Researcher: This site on archaeal ribonuclease P protein component 1 is a lysine-rich turn flanked by glutamates. How does an antibody Fv grip long, flexible side chains of both charges?

The target: MITAKNLKKHELIGLEAEIITSNNEDLVGLKGKIVDETRNLIVLETKKGEKKILKKEATFKIKIQDEEVRVDGNVLVGRPEERIKK

The starting Fv: VH: QVQLKESGPGLVAPSQSLSITCTVSGFPLSKLGVHWVRQPPGKGLEWLGMMQRTGDTDYNSALKSRLSISKDNSKSQVFLKMNSLQTDDTAMYYCASNIPYESSGMAYWGQGTSVTVSS VL: DIVMTQSPSSLAMSVGQKVTMNCKSSQSLFDKAFNNNFLAWYQQKPGQSPKLLIYFASTRYSGVPDRFIGSGSGTDFTLTISSVEAEDLADYFCQQLFGDDYTFGGGTKVEIK

Backbone model:
Amino acid sequence: MITAKNLKKHELIGLEAEIITSNNEDLVGLKGKIVDETRNLIVLETKKGEKKILKKEATFKIKIQDEEVRVDGNVLVGRPEERIKK
Amino acid sequence: QVQLKESGPGLVAPSQSLSITCTVSGFPLSKLGVHWVRQPPGKGLEWLGMMQRTGDTDYNSALKSRLSISKDNSKSQVFLKMNSLQTDDTAMYYCASNIPYESSGMAYWGQGTSVTVSS
Amino acid sequence: DIVMTQSPSSLAMSVGQKVTMNCKSSQSLFDKAFNNNFLAWYQQKPGQSPKLLIYFASTRYSGVPDRFIGSGSGTDFTLTISSVEAEDLADYFCQQLFGDDYTFGGGTKVEIK
């Protein structure tokens, strides 16, 4: 079960996310479903298309079940199997 | 490449429901957004809604209470259901797909299927 | 709900003439996250399905001839046919893909003399 505490160790694909802060102000407020991730990127699918977001340059609001979790993208760097080891 | 084909009932009685199937070939449906658009005879185009590749749906706000869009990725089919048809729902019904991974425009269109609502 | 207004509703031109048609939206179609205007143009020849001409206001879709030119930004958009040909007889529609509903304009009918 995904919780706010274990989210940083969890696979992110399928989760809804919104960009809350970013080094690129133009991305703030962008929301969608995470359809892929790499070591350094989250790929959001939005109604307007796909957007690749550098994890380290943003904070995200991620929807899990009935709540939303705010997470610094720096703690999400790495693929899920790497994050589990941290 | 991406090819779409609509299949519908042709004639529907007023107050009944419309069901149309869009069959997609040449590209995986799981990677496409699919839209429904209608055009009454001699009139313009009206967007009805879409099935995003993620499974999320969006509907024309004026018609939302009567519309349902679903899909089956394994059959490569998208379904449109519209309830409570009236004569002004008579139109050509199209399914269309965006350029993969973008919502920049509907690049691929079916030939359309004609629906007449008449007693 | 974003209203799209096209003008003129119809026009007739001789082969070789420049055709200009306009599309105006009730609010800006520019999305800063994508750095693009979410405006498309379609051609519909008699008895055929619509065909994508232009997306992102000014990008020609693959296979569309160079004579079709999309321009504009924000709320005001133009489709130009620089030198119209007989096969350009069609209805032309703009569509916004910015808002919650992806509304079309009412269309411009182009006739060739």

Modeller: Such side chains offer charged tips for pairing and hydrocarbon stems for packing. Every structure and binding verdict here is computed, not measured. Numbering runs sequentially along each chain. Antibody residues are marked heavy or light, and all others are the target's. The baseline is the best design so far.

Researcher: Suppose the starting design acquires heavy Q52E + light F34L. Which way does binding move?

Modeller: Sharply downward, by prediction, with no reliable pose. Light Phe34 originally rests against Leu30, Lys48, Gly49 and Lys51, while heavy Gln52 grazes Thr46 and Lys47. Leucine may cover that patch poorly, but either mutation could be responsible.

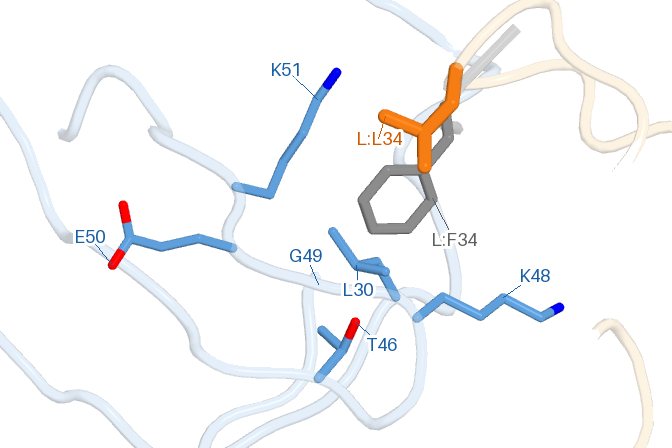
Light F34L overlaid on the earlier pose near Leu30, Lys48 and Lys51, with the old side chain gray, the new orange and target residues blue. Dashes in these pictures mark polar contacts in a single prediction; the discussion ignores those that don't recur across predictions.

Researcher: Tell me what heavy M50W + heavy Y101L does to affinity.

Modeller: Predicted affinity is about unchanged. Heavy Trp50 lies against Lys47 as methionine does, and heavy Leu101 skims Glu50, where tyrosine has no steady contact. Light Asp100 trades its backbone hydrogen bond to Lys47 for a salt bridge.

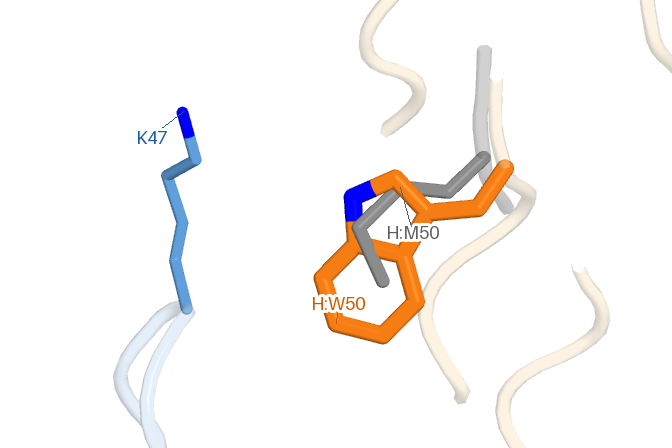
Heavy M50W beside Lys47.

Researcher: Would I regret ordering light D31L + light G99D?

Modeller: Probably; predicted binding falls steeply, and the model cannot place the antibody reliably. Leucine cannot reproduce light Asp31's salt bridge with Lys48. Light Gly99 sits just beside Lys47, where a side chain might crowd the loop.

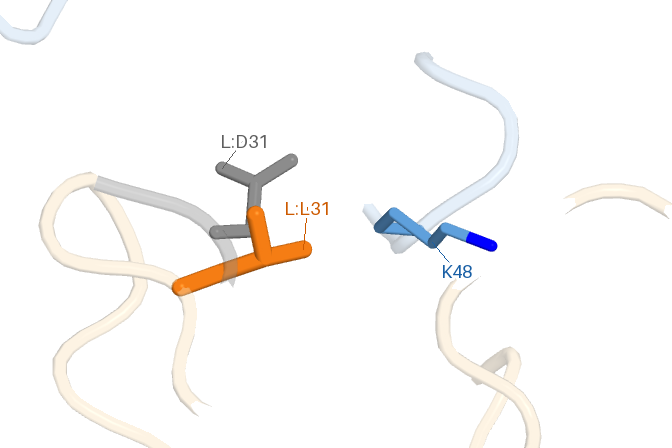
Light D31L beside Lys48.

Researcher: Where would heavy Y101W + light L97S take binding?

Modeller: Far downward in the model, again without a trustworthy pose. Heavy Tyr101 has no steady contact and light Leu97 only brushes Lys48, so the contacts don't explain it.

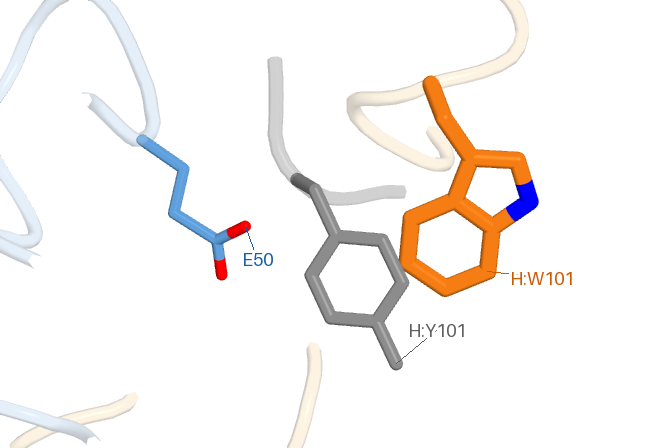
Heavy Y101W overlaid on the earlier pose near Glu50.

Researcher: What does heavy D56T + light Y102D do to affinity?

Modeller: It raises predicted affinity, and this variant becomes the baseline. Light Tyr102 lies against Lys47 and hydrogen-bonds to its backbone; aspartate forms a salt bridge with it instead. Heavy Thr56 gives up a salt bridge with Lys33 but removes a negative charge near Glu16. Meanwhile light Gly99 gains a backbone hydrogen bond to Lys47, and heavy Asp58 loses its bridge there. Better charge matching is a plausible reason.

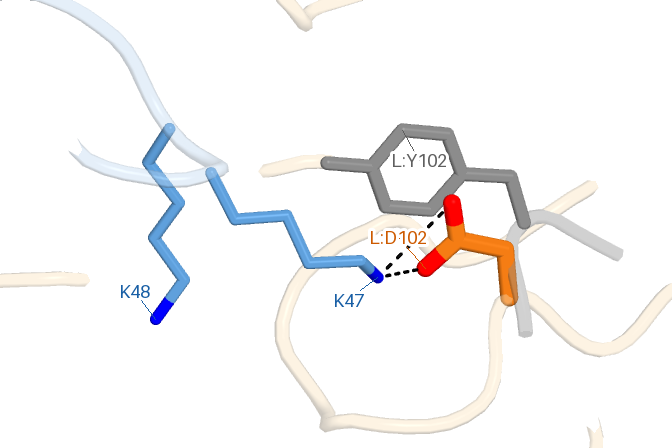
Light Y102D with Lys47 and Lys48.

Researcher: Is heavy R53Y + light D100F an order I'd regret?

Modeller: Not really; modelled binding holds level. Heavy Tyr53 still touches Glu45 but lacks arginine's salt bridges to Glu45 and Glu50, so those look dispensable here. Light Phe100 keeps the backbone hydrogen bond to Lys47, which needs no particular side chain.

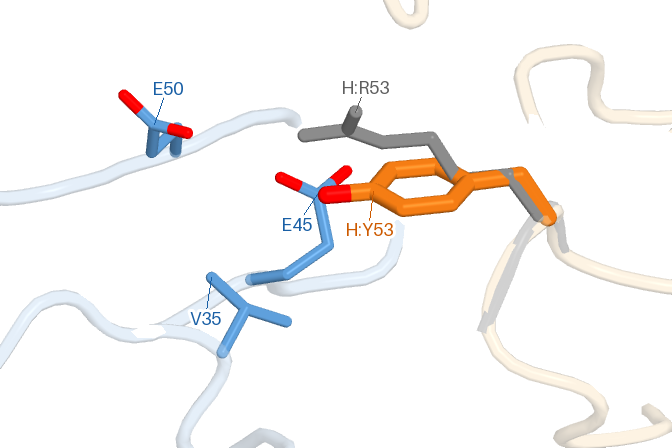
Heavy R53Y with Val35, Glu45 and Glu50.

Researcher: If the baseline acquires heavy Q52L + light F98Y, which way does binding go?

Modeller: Probably nowhere, the prediction says. Heavy Leu52 leans on Glu45, whereas glutamine leans on Lys47, and nearby polar contacts reshuffle. Light Tyr98 preserves phenylalanine's packing and backbone hydrogen bond with Lys48, so the hydroxyl seems to add little.

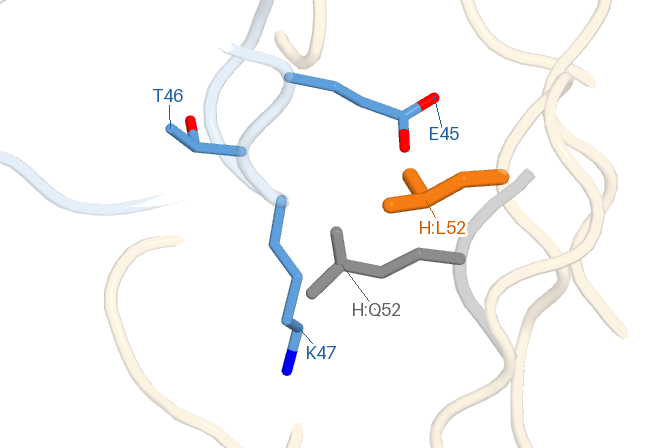
Heavy Q52L with Glu45, Thr46 and Lys47.

Researcher: Tell me how light F34V + light G99P affects affinity.

Modeller: Predicted affinity drops greatly, and no dependable pose emerges. Valine is much smaller than the ring covering Leu30, Lys48 and Gly49. Proline restricts the backbone and has no amide hydrogen, which could disrupt light Gly99's bond to Lys47. Either might suffice.

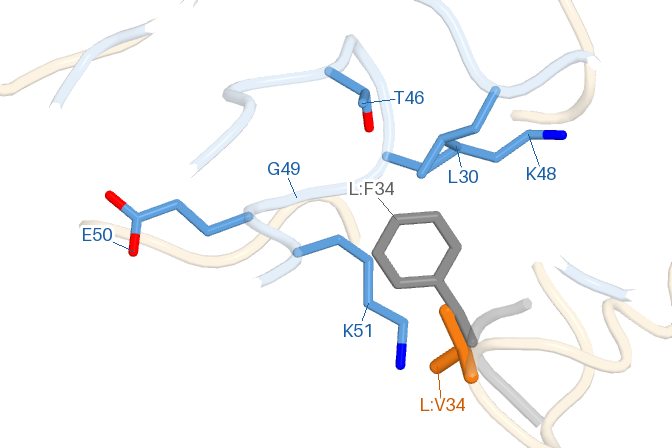
Light F34V overlaid on the earlier pose near Leu30, Lys48 and Gly49.

Researcher: Would I be sorry to order heavy S103Y?

Modeller: Not really; computed binding is much the same. Serine touches Lys48, and tyrosine reaches Lys47 too. However, heavy Asp58 stops touching Lys47 and light Phe98 stops packing against Lys48, so the ring may simply replace other contacts.

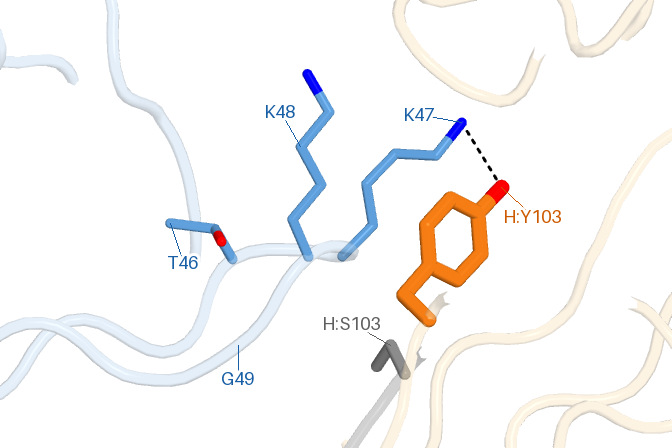
Heavy S103Y with Lys47 and Lys48.

Researcher: Suppose we add heavy G105A. Where does binding head?

Modeller: Upward, by prediction, so it joins the baseline. Neither residue steadily touches the target, and heavy Ser103 even loses contact with Lys48. The contacts offer no explanation; alanine might stiffen the third heavy-chain loop.

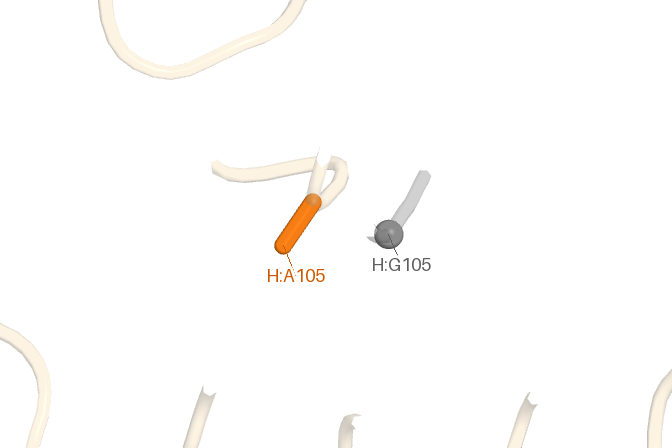
Heavy G105A, with no target residue close enough to draw.

Researcher: What happens to affinity with light D31N + light A33I?

Modeller: It falls in the model. Light Ile33 keeps alanine's backbone hydrogen bond to Lys51 and adds packing against Asp26, Leu27, Leu30 and Lys51. But neutral light Asn31 loses the salt bridge and only grazes Lys48, while light Phe34 loses Leu30. I suspect the missing charge outweighs the added packing.

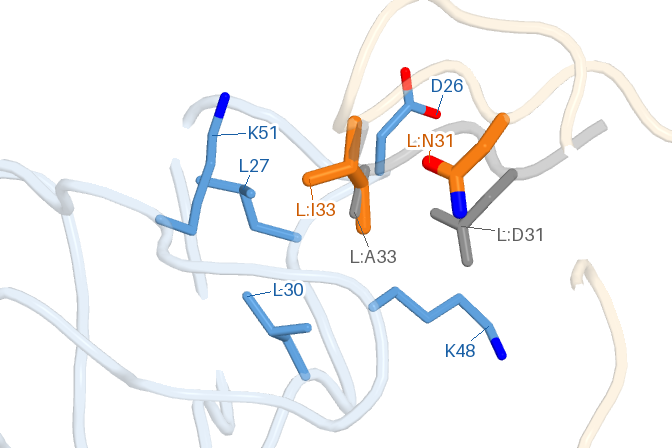
Light D31N + light A33I with Asp26, Leu27, Leu30, Lys48 and Lys51.

Researcher: Would I regret heavy D58Y?

Modeller: Not really; expected binding stays level. Tyrosine lies against Lys47 as aspartate does. Heavy Asp58 makes no salt bridge in this baseline, which may be why its charge isn't missed.

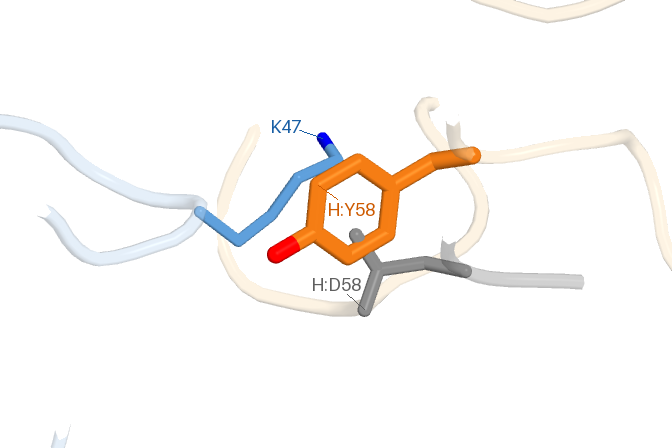
Heavy D58Y beside Lys47.

Researcher: If the baseline takes light D102G, which way does binding move?

Modeller: Downward, the model predicts. The salt bridge with Lys47 disappears, and heavy Trp47 and heavy Asp58 lose contact with that lysine too. This single mutation suggests that light Asp102 holds Lys47 where its neighbours can enclose it.

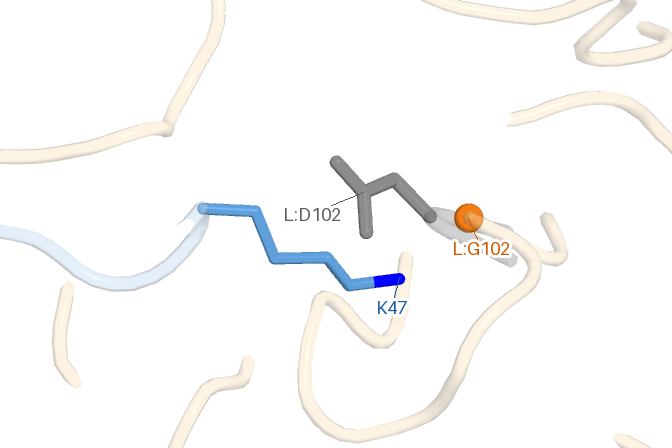
Light D102G beside Lys47.

Researcher: Tell me what heavy G33W + heavy Q52R does to affinity.

Modeller: It raises predicted affinity, and both mutations carry forward. Where glycine has no steady contact, heavy Trp33 spreads across Glu45, Lys47 and Gly49. Heavy Arg52 keeps glutamine's contact with Lys47 and forms a salt bridge with Glu45, as heavy Arg53 loses its own. The ring plausibly fills empty space, though the two contributions can't be separated.

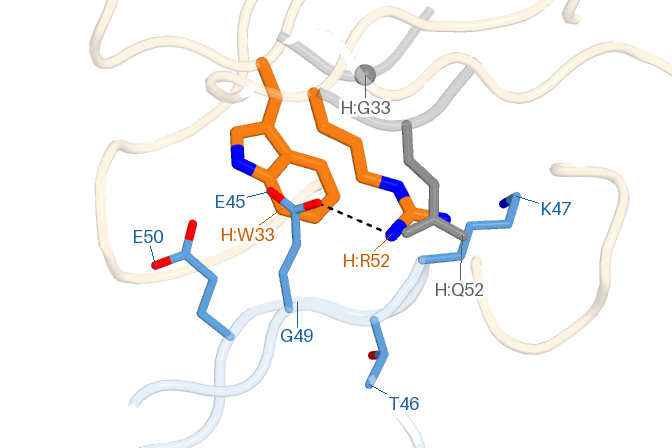
Heavy G33W + heavy Q52R with Glu45, Lys47 and Gly49.

Researcher: Is heavy T54S + heavy N98L something I'd regret?

Modeller: No, predicted binding improves, giving a new baseline. Heavy Ser54 sheds threonine's packing against Val35 and Glu45, keeps the hydrogen bond to Glu45 and adds one through the backbone. Heavy Trp33 gains a hydrogen bond to Glu50, though heavy Arg52 loses its salt bridge. Heavy Leu98, like asparagine, has no steady target contact. Serine may fit the strand more closely, or leucine may help indirectly.

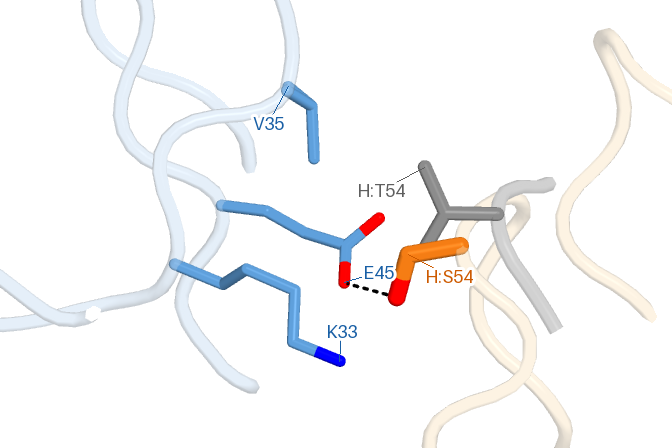
Heavy T54S with Lys33, Val35 and Glu45.

Researcher: And if the baseline acquires heavy R53V + heavy D58E?

Modeller: Predicted binding moves far downward. Heavy Val53 makes a backbone hydrogen bond to Glu45 but loses arginine's packing against Val35 and Glu50 and its Glu50 salt bridge. Heavy Glu58 loses aspartate's contact with Lys47. Heavy Trp33 also leaves Glu50, and heavy Trp47 leaves Lys47. Tyrosine is tolerated at both positions in earlier baselines, so lost packing may matter more than charge.

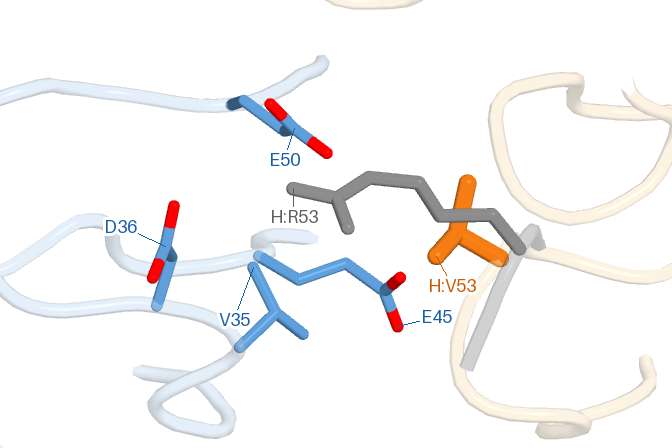
Heavy R53V with Val35, Glu45 and Glu50.

Researcher: Which design comes out best overall?

Modeller: The one carrying heavy G33W + Q52R + T54S + D56T + N98L + G105A and light Y102D. Its predicted binding is far better than the starting design's, and its modelled interface is confident.

Its sequence: VH: QVQLKESGPGLVAPSQSLSITCTVSGFPLSKLWVHWVRQPPGKGLEWLGMMRRSGTTDYNSALKSRLSISKDNSKSQVFLKMNSLQTDDTAMYYCASLIPYESSAMAYWGQGTSVTVSS VL: DIVMTQSPSSLAMSVGQKVTMNCKSSQSLFDKAFNNNFLAWYQQKPGQSPKLLIYFASTRYSGVPDRFIGSGSGTDFTLTISSVEAEDLADYFCQQLFGDDDTFGGGTKVEIK

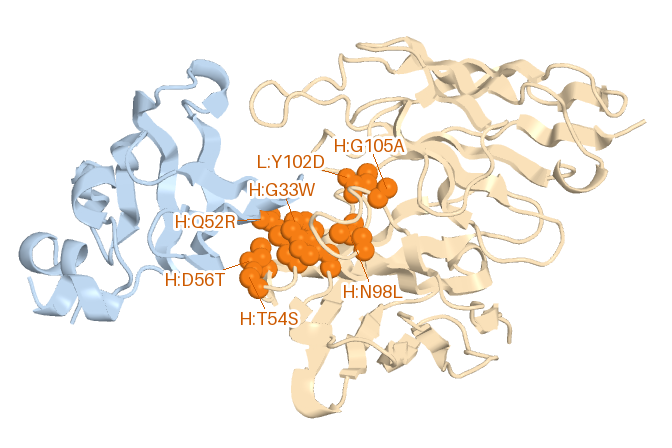
The final complex, with the target pale blue, the binder pale orange and side chains that differ from the start as orange spheres.

Researcher: So what does this target want from a binder?

Modeller: The predictions favor an acidic partner and close packing for each central lysine. Lys47 pairs with light Asp102, surrounded by heavy Trp33, Trp47, Met50, Arg52 and Asp58. Lys48 pairs with light Asp31, beside the rings of light Phe34 and Phe38. The evidence is cleanest for light Asp102, since most mutations come in pairs.

Along the flanking strands, they favor hydrogen-bond partners for the glutamates: small heavy Ser54 for Glu45, and large heavy Trp33 and Arg53 for Glu50. Away from the target, they prefer alanine to glycine at heavy 105.

They argue against removing either light-chain aspartate that pairs with these lysines. With less certainty, they disfavor shrinking light Phe34, replacing light Gly99, or combining valine at heavy 53 with glutamate at heavy 58. Extra bulk on residues that already touch the lysines brings no predicted gain.